# Side-chain changes in a minibinder for a SprT-like protein

The starting design was a helical minibinder of 63 residues, which had no reliably predicted placement on its target, a SprT-like domain-containing protein from Bacillota.

Target: MDRERIKKEFLDRCAGWTKEDGLVRCYNSDLILLFGIYAKNLRDDFLSKPDNVVVRYYGRTNSNWSGMFRDKDGKYFVDLNPYPLMRMQRGKIPFADIDGTRVYNTLDAALLVFEHEFTHLIEKMKYGKTAHGARFKKLSAYYFGHDPSAAVGHTLPTKSNSMRNVDGDEFAKGDRVCFQHSGIILEGIITRITKRASVKVSTPGKFNGVLFYVPTAMLQKVK

Starting design: MTLSEKFEKELEKVKKRLEKNEDFDAEDTAEALKNKRAEFNRALKLGNYETIEDMISQMDEED

Structure prediction before any mutation:
Amino acid sequence: MDRERIKKEFLDRCAGWTKEDGLVRCYNSDLILLFGIYAKNLRDDFLSKPDNVVVRYYGRTNSNWSGMFRDKDGKYFVDLNPYPLMRMQRGKIPFADIDGTRVYNTLDAALLVFEHEFTHLIEKMKYGKTAHGARFKKLSAYYFGHDPSAAVGHTLPTKSNSMRNVDGDEFAKGDRVCFQHSGIILEGIITRITKRASVKVSTPGKFNGVLFYVPTAMLQKVK
Amino acid sequence: MTLSEKFEKELEKVKKRLEKNEDFDAEDTAEALKNKRAEFNRALKLGNYETIEDMISQMDEED
Repeated sequence: MDRERIKKEFLDRCAGWTKEDGLVRCYNSDLILLFGIYAKNLRDDFLSKPDNVVVRYYGRTNSNWSGMFRDKDGKYFVDLNPYPLMRMQRGKIPFADIDGTRVYNTLDAALLVFEHEFTHLIEKMKYGKTAHGARFKKLSAYYFGHDPSAAVGHTLPTKSNSMRNVDGDEFAKGDRVCFQHSGIILEGIITRITKRASVKVSTPGKFNGVLFYVPTAMLQKVK
Repeated sequence: MTLSEKFEKELEKVKKRLEKNEDFDAEDTAEALKNKRAEFNRALKLGNYETIEDMISQMDEED
């Protein structure tokens, strides 16, 4: 896959990006175009126009993800969250880390996130399942050149958030969770969720019973 | 109601939802609304009514 050729064709035909790869507007028609360009350029003729694939900008301003693949109701969704991309273009996000590659411009970030979600589509269609295991890494490397030895994920940090570890879990009051604080792993119970989780620490020691205000992106579930 | 009226009704729902978020950011919200309106106006200028219906459906689903 030749990403520079894909970028050139995309920039020549899209409506929402400048010729200098600056994002102006997130148009769904641009993502449909991008999907078609990628599908034409796959190494093998894997996809022959599946009718049940929806490609769109979709997401919330407060989401902790930049893209998402979903298999729902007989349809496949390849979603790019427009809000992290618009924030990056305005200078609020200095770089993005996608599947072990750091990039500094919004178009590179969009393409790498799109390739990540496209890998899920390929894996789902070829094998009936998709996840972030060894097979995903092999597919993303084979089709898109992503680093198979790197941690899988896409992170677009903001000024208010420095780092995120996201598994896509949803959290609720009463969940047992853990998080890192100053190099120490603390466990606790969620007592309230607003835009952050209030976690009452159950770990023995000086933080036992202390209430922490933790972003949900930093939480992991504990059984 | 017209397509424009229907669009503005759904856009107002999106605005109210974003303003109620505890992580509300006025600049991010203004850019989100500006982007949705720009996409609508482009589709309307091009006569692409299917795109407009998809946008309205998508905004409803974001709730």

Every structure and outcome described here came from computational prediction, not from experiment. A script chose the changes, all made in the binder, and each variant was compared with the incumbent, the best design up to that point.

## 1. E39R/E62R

Arginine replaced two glutamates, E39 in helix 2 and E62 in the C-terminal loop, neither of which had assignable contacts. The variant ranked worse and was discarded. Its placement also remained uncertain, so contacts offered no explanation, and neither charge reversal could be blamed individually.

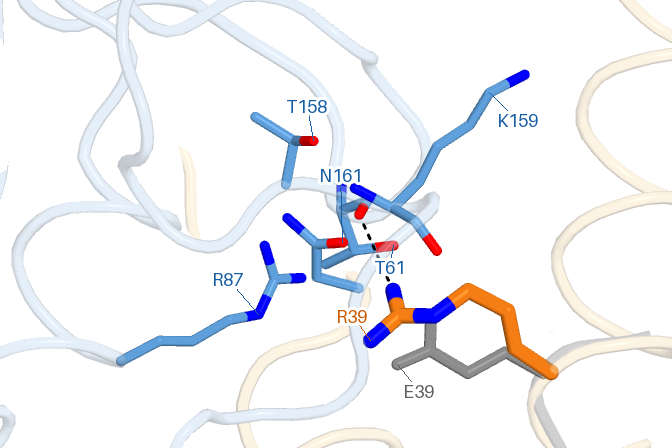
E39R near target T61, R87, T158, K159 and N161, with the old side chain gray, the new one orange and target residues blue. Throughout, dashed lines are the polar contacts of just the one model drawn; the text goes by what most predictions agree on, which may be fewer bonds.

## 2. E62K

Loop residue E62, still without a defined partner, was changed to lysine. Predicted affinity was higher, and this variant became the incumbent. K62 formed a backbone hydrogen bond with target R60. That bond did not clearly explain the gain, since it implied no particular need for a positive side chain.

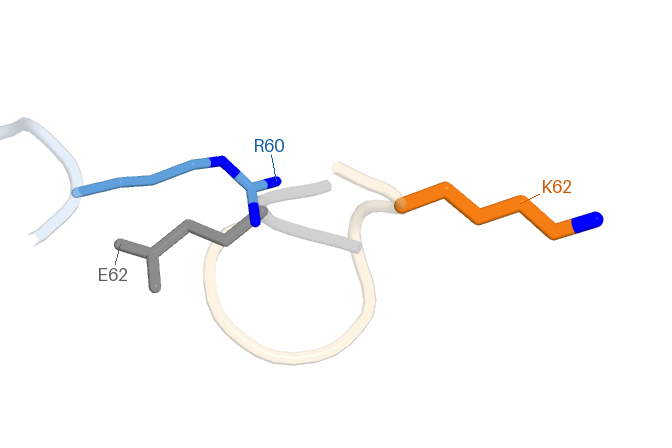
E62K beside target R60, with the old binder superposed on the new pose.

## 3. L33I

L33, in helix 2, had no consistent contact with the target and was exchanged for its isomer isoleucine. The change was predicted to be beneficial and was kept. I33 made no lasting contact either, but binder A38 now packed against target Y27, and binder Q58 hydrogen-bonded to the backbone of target Y57. The different branching may have subtly adjusted how the helices sat.

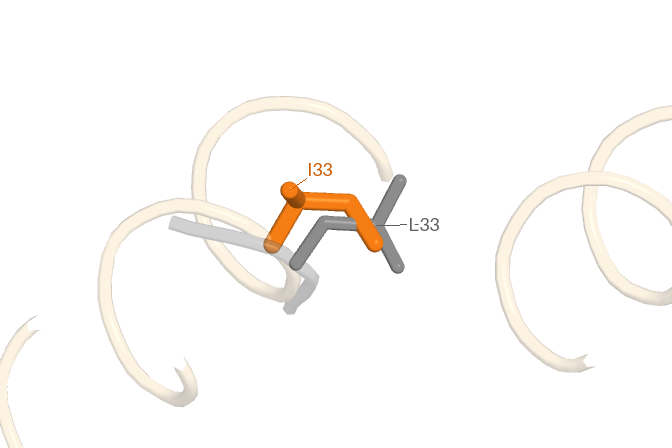
L33I, with no target residue near enough to be shown.

## 4. N35F

Phenylalanine replaced N35, a helix 2 residue that lay against target R25, C26 and M86 and hydrogen-bonded to the C26 backbone. This was expected to reduce affinity greatly, and the incumbent stood. The model could no longer place the binder with confidence. A phenyl ring cannot reproduce the amide's hydrogen bond and was probably too bulky for this close fit.

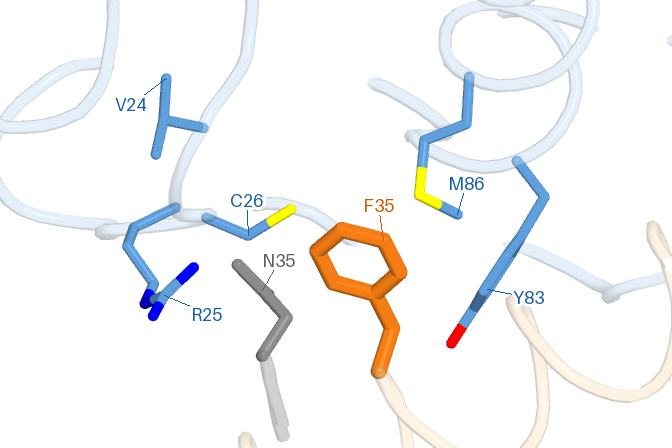
N35F among target V24, R25, C26, Y83 and M86.

## 5. E39N

E39, one helical turn further on, rested against target Y27 and hydrogen-bonded to the backbone of target N28. Changing it to asparagine gave a much poorer predicted binder, which was rejected. No dependable pose remained. Asparagine is polar but shorter and uncharged, so it plausibly could not both lie along the tyrosine and reach the backbone.

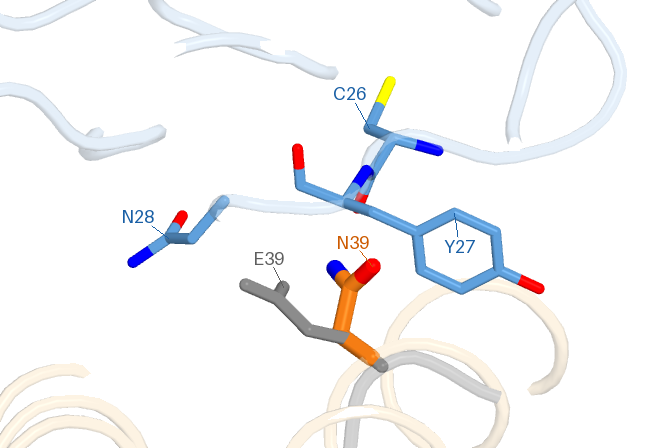
E39N beside target C26, Y27 and N28, superposed on the earlier pose.

## 6. E39I

The same glutamate, with its contacts to target Y27 and N28, was next changed to isoleucine. The variant ranked far worse, and E39 stayed. The binder again lacked a well-defined position. Isoleucine offers a hydrophobic surface to an aromatic ring but cannot accept a hydrogen bond, which suggested that packing alone was insufficient.

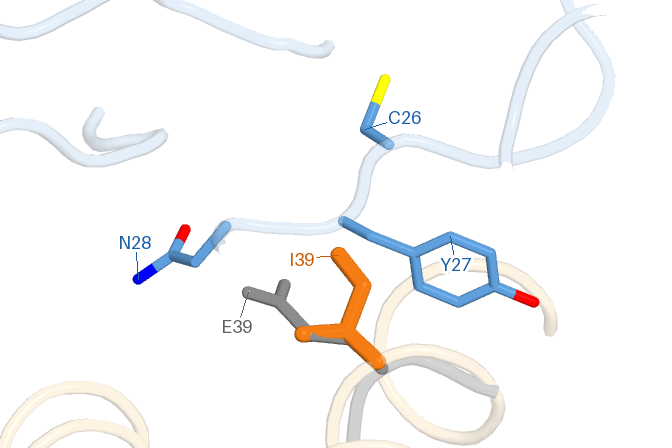
E39I beside target C26, Y27 and N28, superposed on the earlier pose.

## 7. K62P

Proline replaced loop residue K62, which by then only grazed target R60. The change was predicted to be strongly deleterious and was dropped. The placement became uncertain, a larger effect than such a light contact would explain. Proline restricts the backbone and lacks an amide hydrogen, so it may have prevented a useful loop conformation.

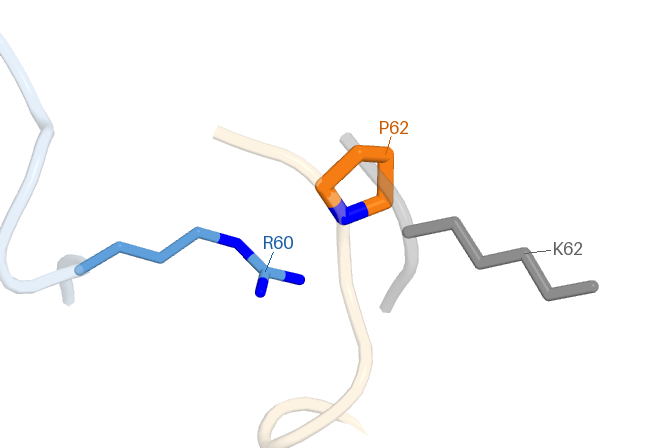
K62P near target R60, superposed on the earlier pose.

## 8. S4E

S4, near the start of helix 1, had no persistent target contact and was changed to glutamate. This was expected to enhance affinity, and the variant became the incumbent. E4 also stayed clear of the target, so contacts did not account for the gain. Glutamate may have stabilized the helix, since negative charge is generally favorable near a helix N-terminus.

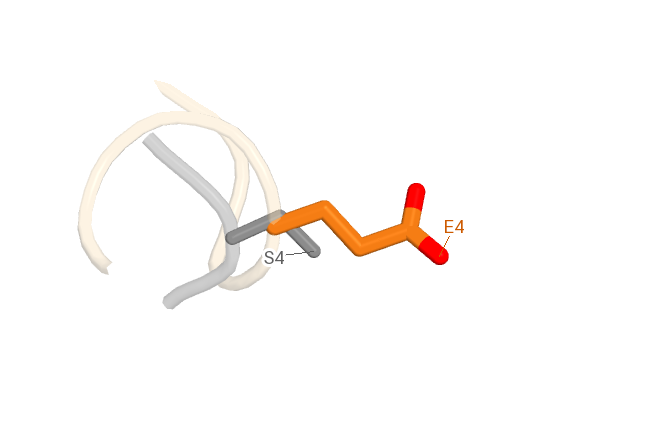
S4E, with no target residue within drawing range.

## 9. E39N

Asparagine was introduced at position 39 of the updated incumbent, where glutamate still packed against target Y27 and bonded to the N28 backbone. Predicted affinity was much lower, and the variant was set aside. As before, no reliable pose emerged, so S4E had apparently not relieved the need for glutamate's reach or charge.

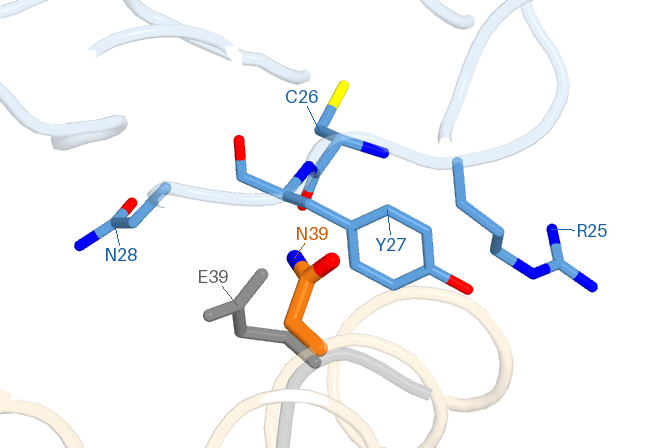
E39N beside target R25, C26, Y27 and N28, superposed on the earlier pose.

## 10. A38G

A38, in helix 2, sat against target R25 and Y27 and was changed to glycine. The result ranked far worse, so alanine was retained. The model lost confidence in the binder's position. Glycine removes the contacting methyl group and also makes a helix more flexible, and either effect could have been responsible.

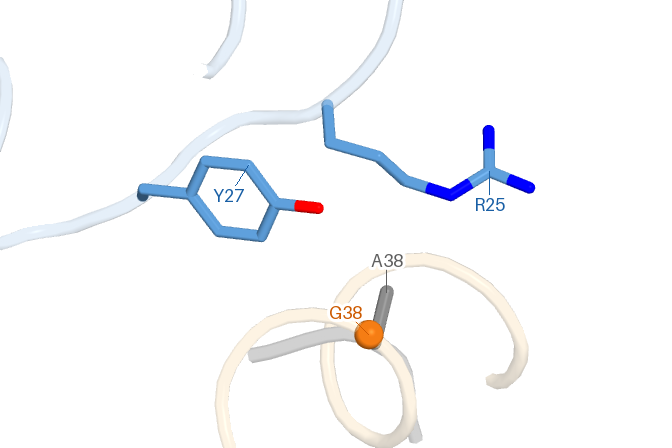
A38G next to target R25 and Y27.

## 11. E39F

Phenylalanine took the place of E39, the partner of target Y27 and the N28 backbone. This was expected to reduce affinity sharply and was not adopted. The complex had no settled arrangement. Although two aromatic rings can stack, any such benefit apparently failed to offset the added bulk and the missing carboxylate.

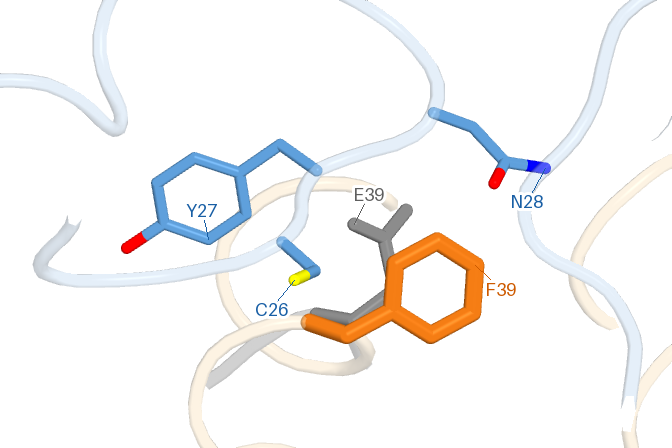
E39F beside target C26, Y27 and N28, superposed on the earlier pose.

## 12. D23Q

D23, in the loop between helices 1 and 2, brushed target K159 and S160 and was changed to glutamine. The change was predicted to be neutral, leaving the incumbent in place. Q23 made a backbone hydrogen bond with target R87, and binder F24 packed against target Y83 and R87. However, binder K36 lost its hydrogen bond to target Y83, so the gains and the loss may have cancelled.

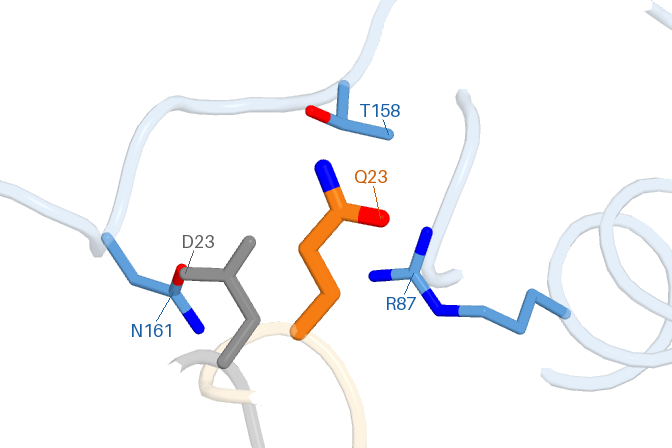
D23Q near target R87, T158 and N161, with the old binder superposed on the new pose.

## 13. K34I/K62E

Isoleucine replaced K34, which lay in helix 2 against the similarly charged target R25, while K62, lightly touching target R60, reverted to glutamate. The variant was a much better predicted binder, and both changes were carried forward.

I34 made only marginal contact with target R25. E62 packed against target R60 and T61 and hydrogen-bonded to both the backbone and side chain of T61. Binder V14 and K36 also gained packing against that threonine, with K36 hydrogen-bonding to it, whereas binder E31 lost its salt bridge to target R25.

Removing positive charge near two target arginines probably eased repulsion, but neither change was isolated on this incumbent. Because lysine had earlier outranked glutamate at position 62, the preference there may have depended on the rest of the binder, or K34I may have supplied the gain.

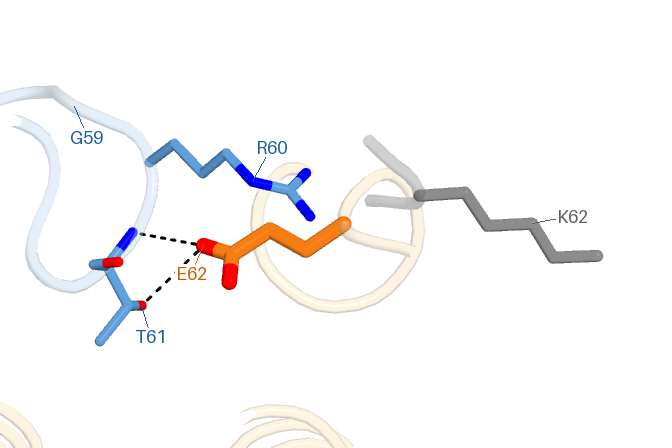
K62E beside target G59, R60 and T61.

## 14. L18R

L18, a helix 1 residue packed against target T61, was changed to arginine. Predicted affinity was far lower, and leucine was kept. The binder no longer had a trustworthy placement. A long, charged side chain probably suited this snug contact poorly, particularly with target R60 nearby.

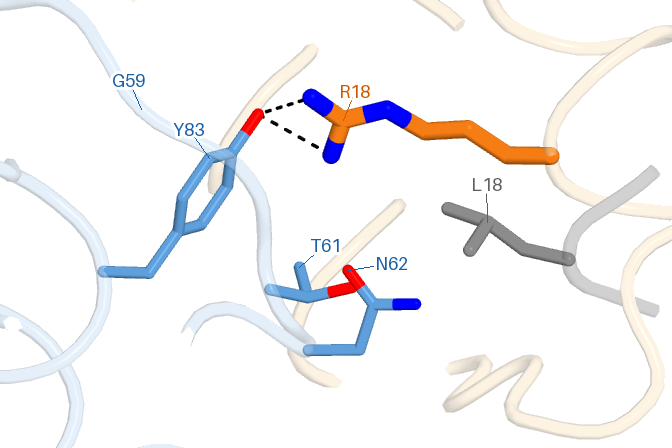
L18R among target G59, T61, N62 and Y83.

## 15. E39V/N48L

Valine replaced E39, still engaged with target Y27 and N28, and leucine replaced N48, a loop residue at the fringe of target I32. The pair was predicted to be highly deleterious and was rejected. No convincing pose was found. Losing E39 could have sufficed, given the earlier results, but the effect of N48L remained unknown.

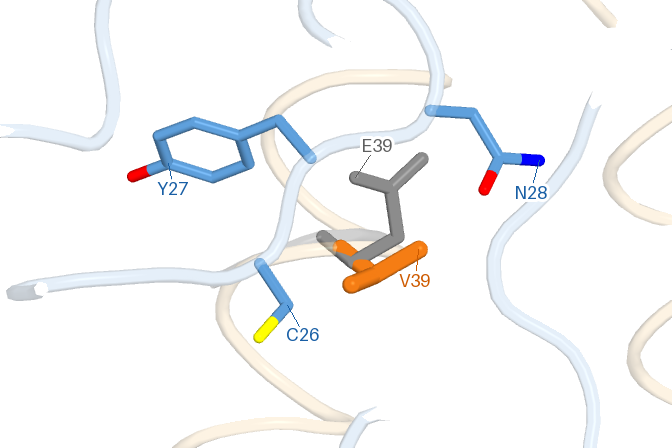
E39V beside target C26, Y27 and N28, superposed on the earlier pose.

## What the predictions favored

The best design overall was the thirteenth variant, which ranked far better than the start and had a confidently predicted interface. It carried S4E/L33I/K34I, with position 62 back at its original glutamate.

Final design: MTLEEKFEKELEKVKKRLEKNEDFDAEDTAEAIINKRAEFNRALKLGNYETIEDMISQMDEED

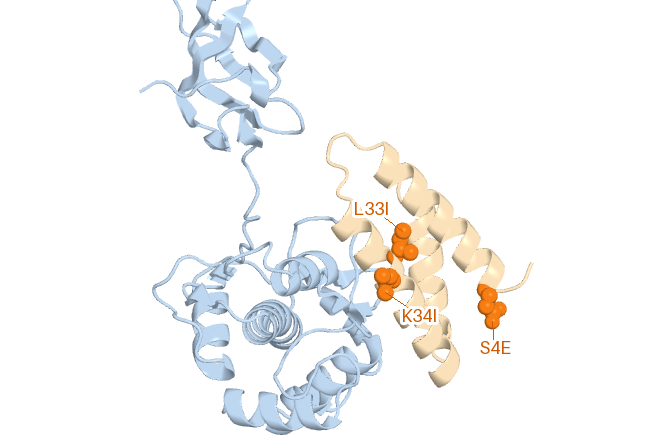
The final complex, with the target pale blue, the binder pale orange and side chains differing from the start as orange spheres.

The predictions favored a close fit of helix 2 against target R25 through N28. This called for a compact amide at binder position 35, alanine rather than glycine at 38, and glutamate at 39, where every replacement tried fared worse. Around target T61, they favored leucine at binder position 18, supported by V14, K36 and E62, although the best charge at 62 was not settled. Away from the interface, glutamate at 4 and isoleucine at 33 were preferred.

Other modelled contacts were never tested by substitution. Binder D25, E27 and D28 formed salt bridges with the basic patch of target R90 and K92, and binder D54 paired with target R56. Binder R42, T51 and Q58 hydrogen-bonded to target S29, N28 and the G59 backbone, respectively.

The predictions argued against bulk at binder position 35, shorter or hydrophobic side chains at 39, arginine at 18 and proline at 62. More tentatively, they also disfavored a positive charge at 34, beside target R25.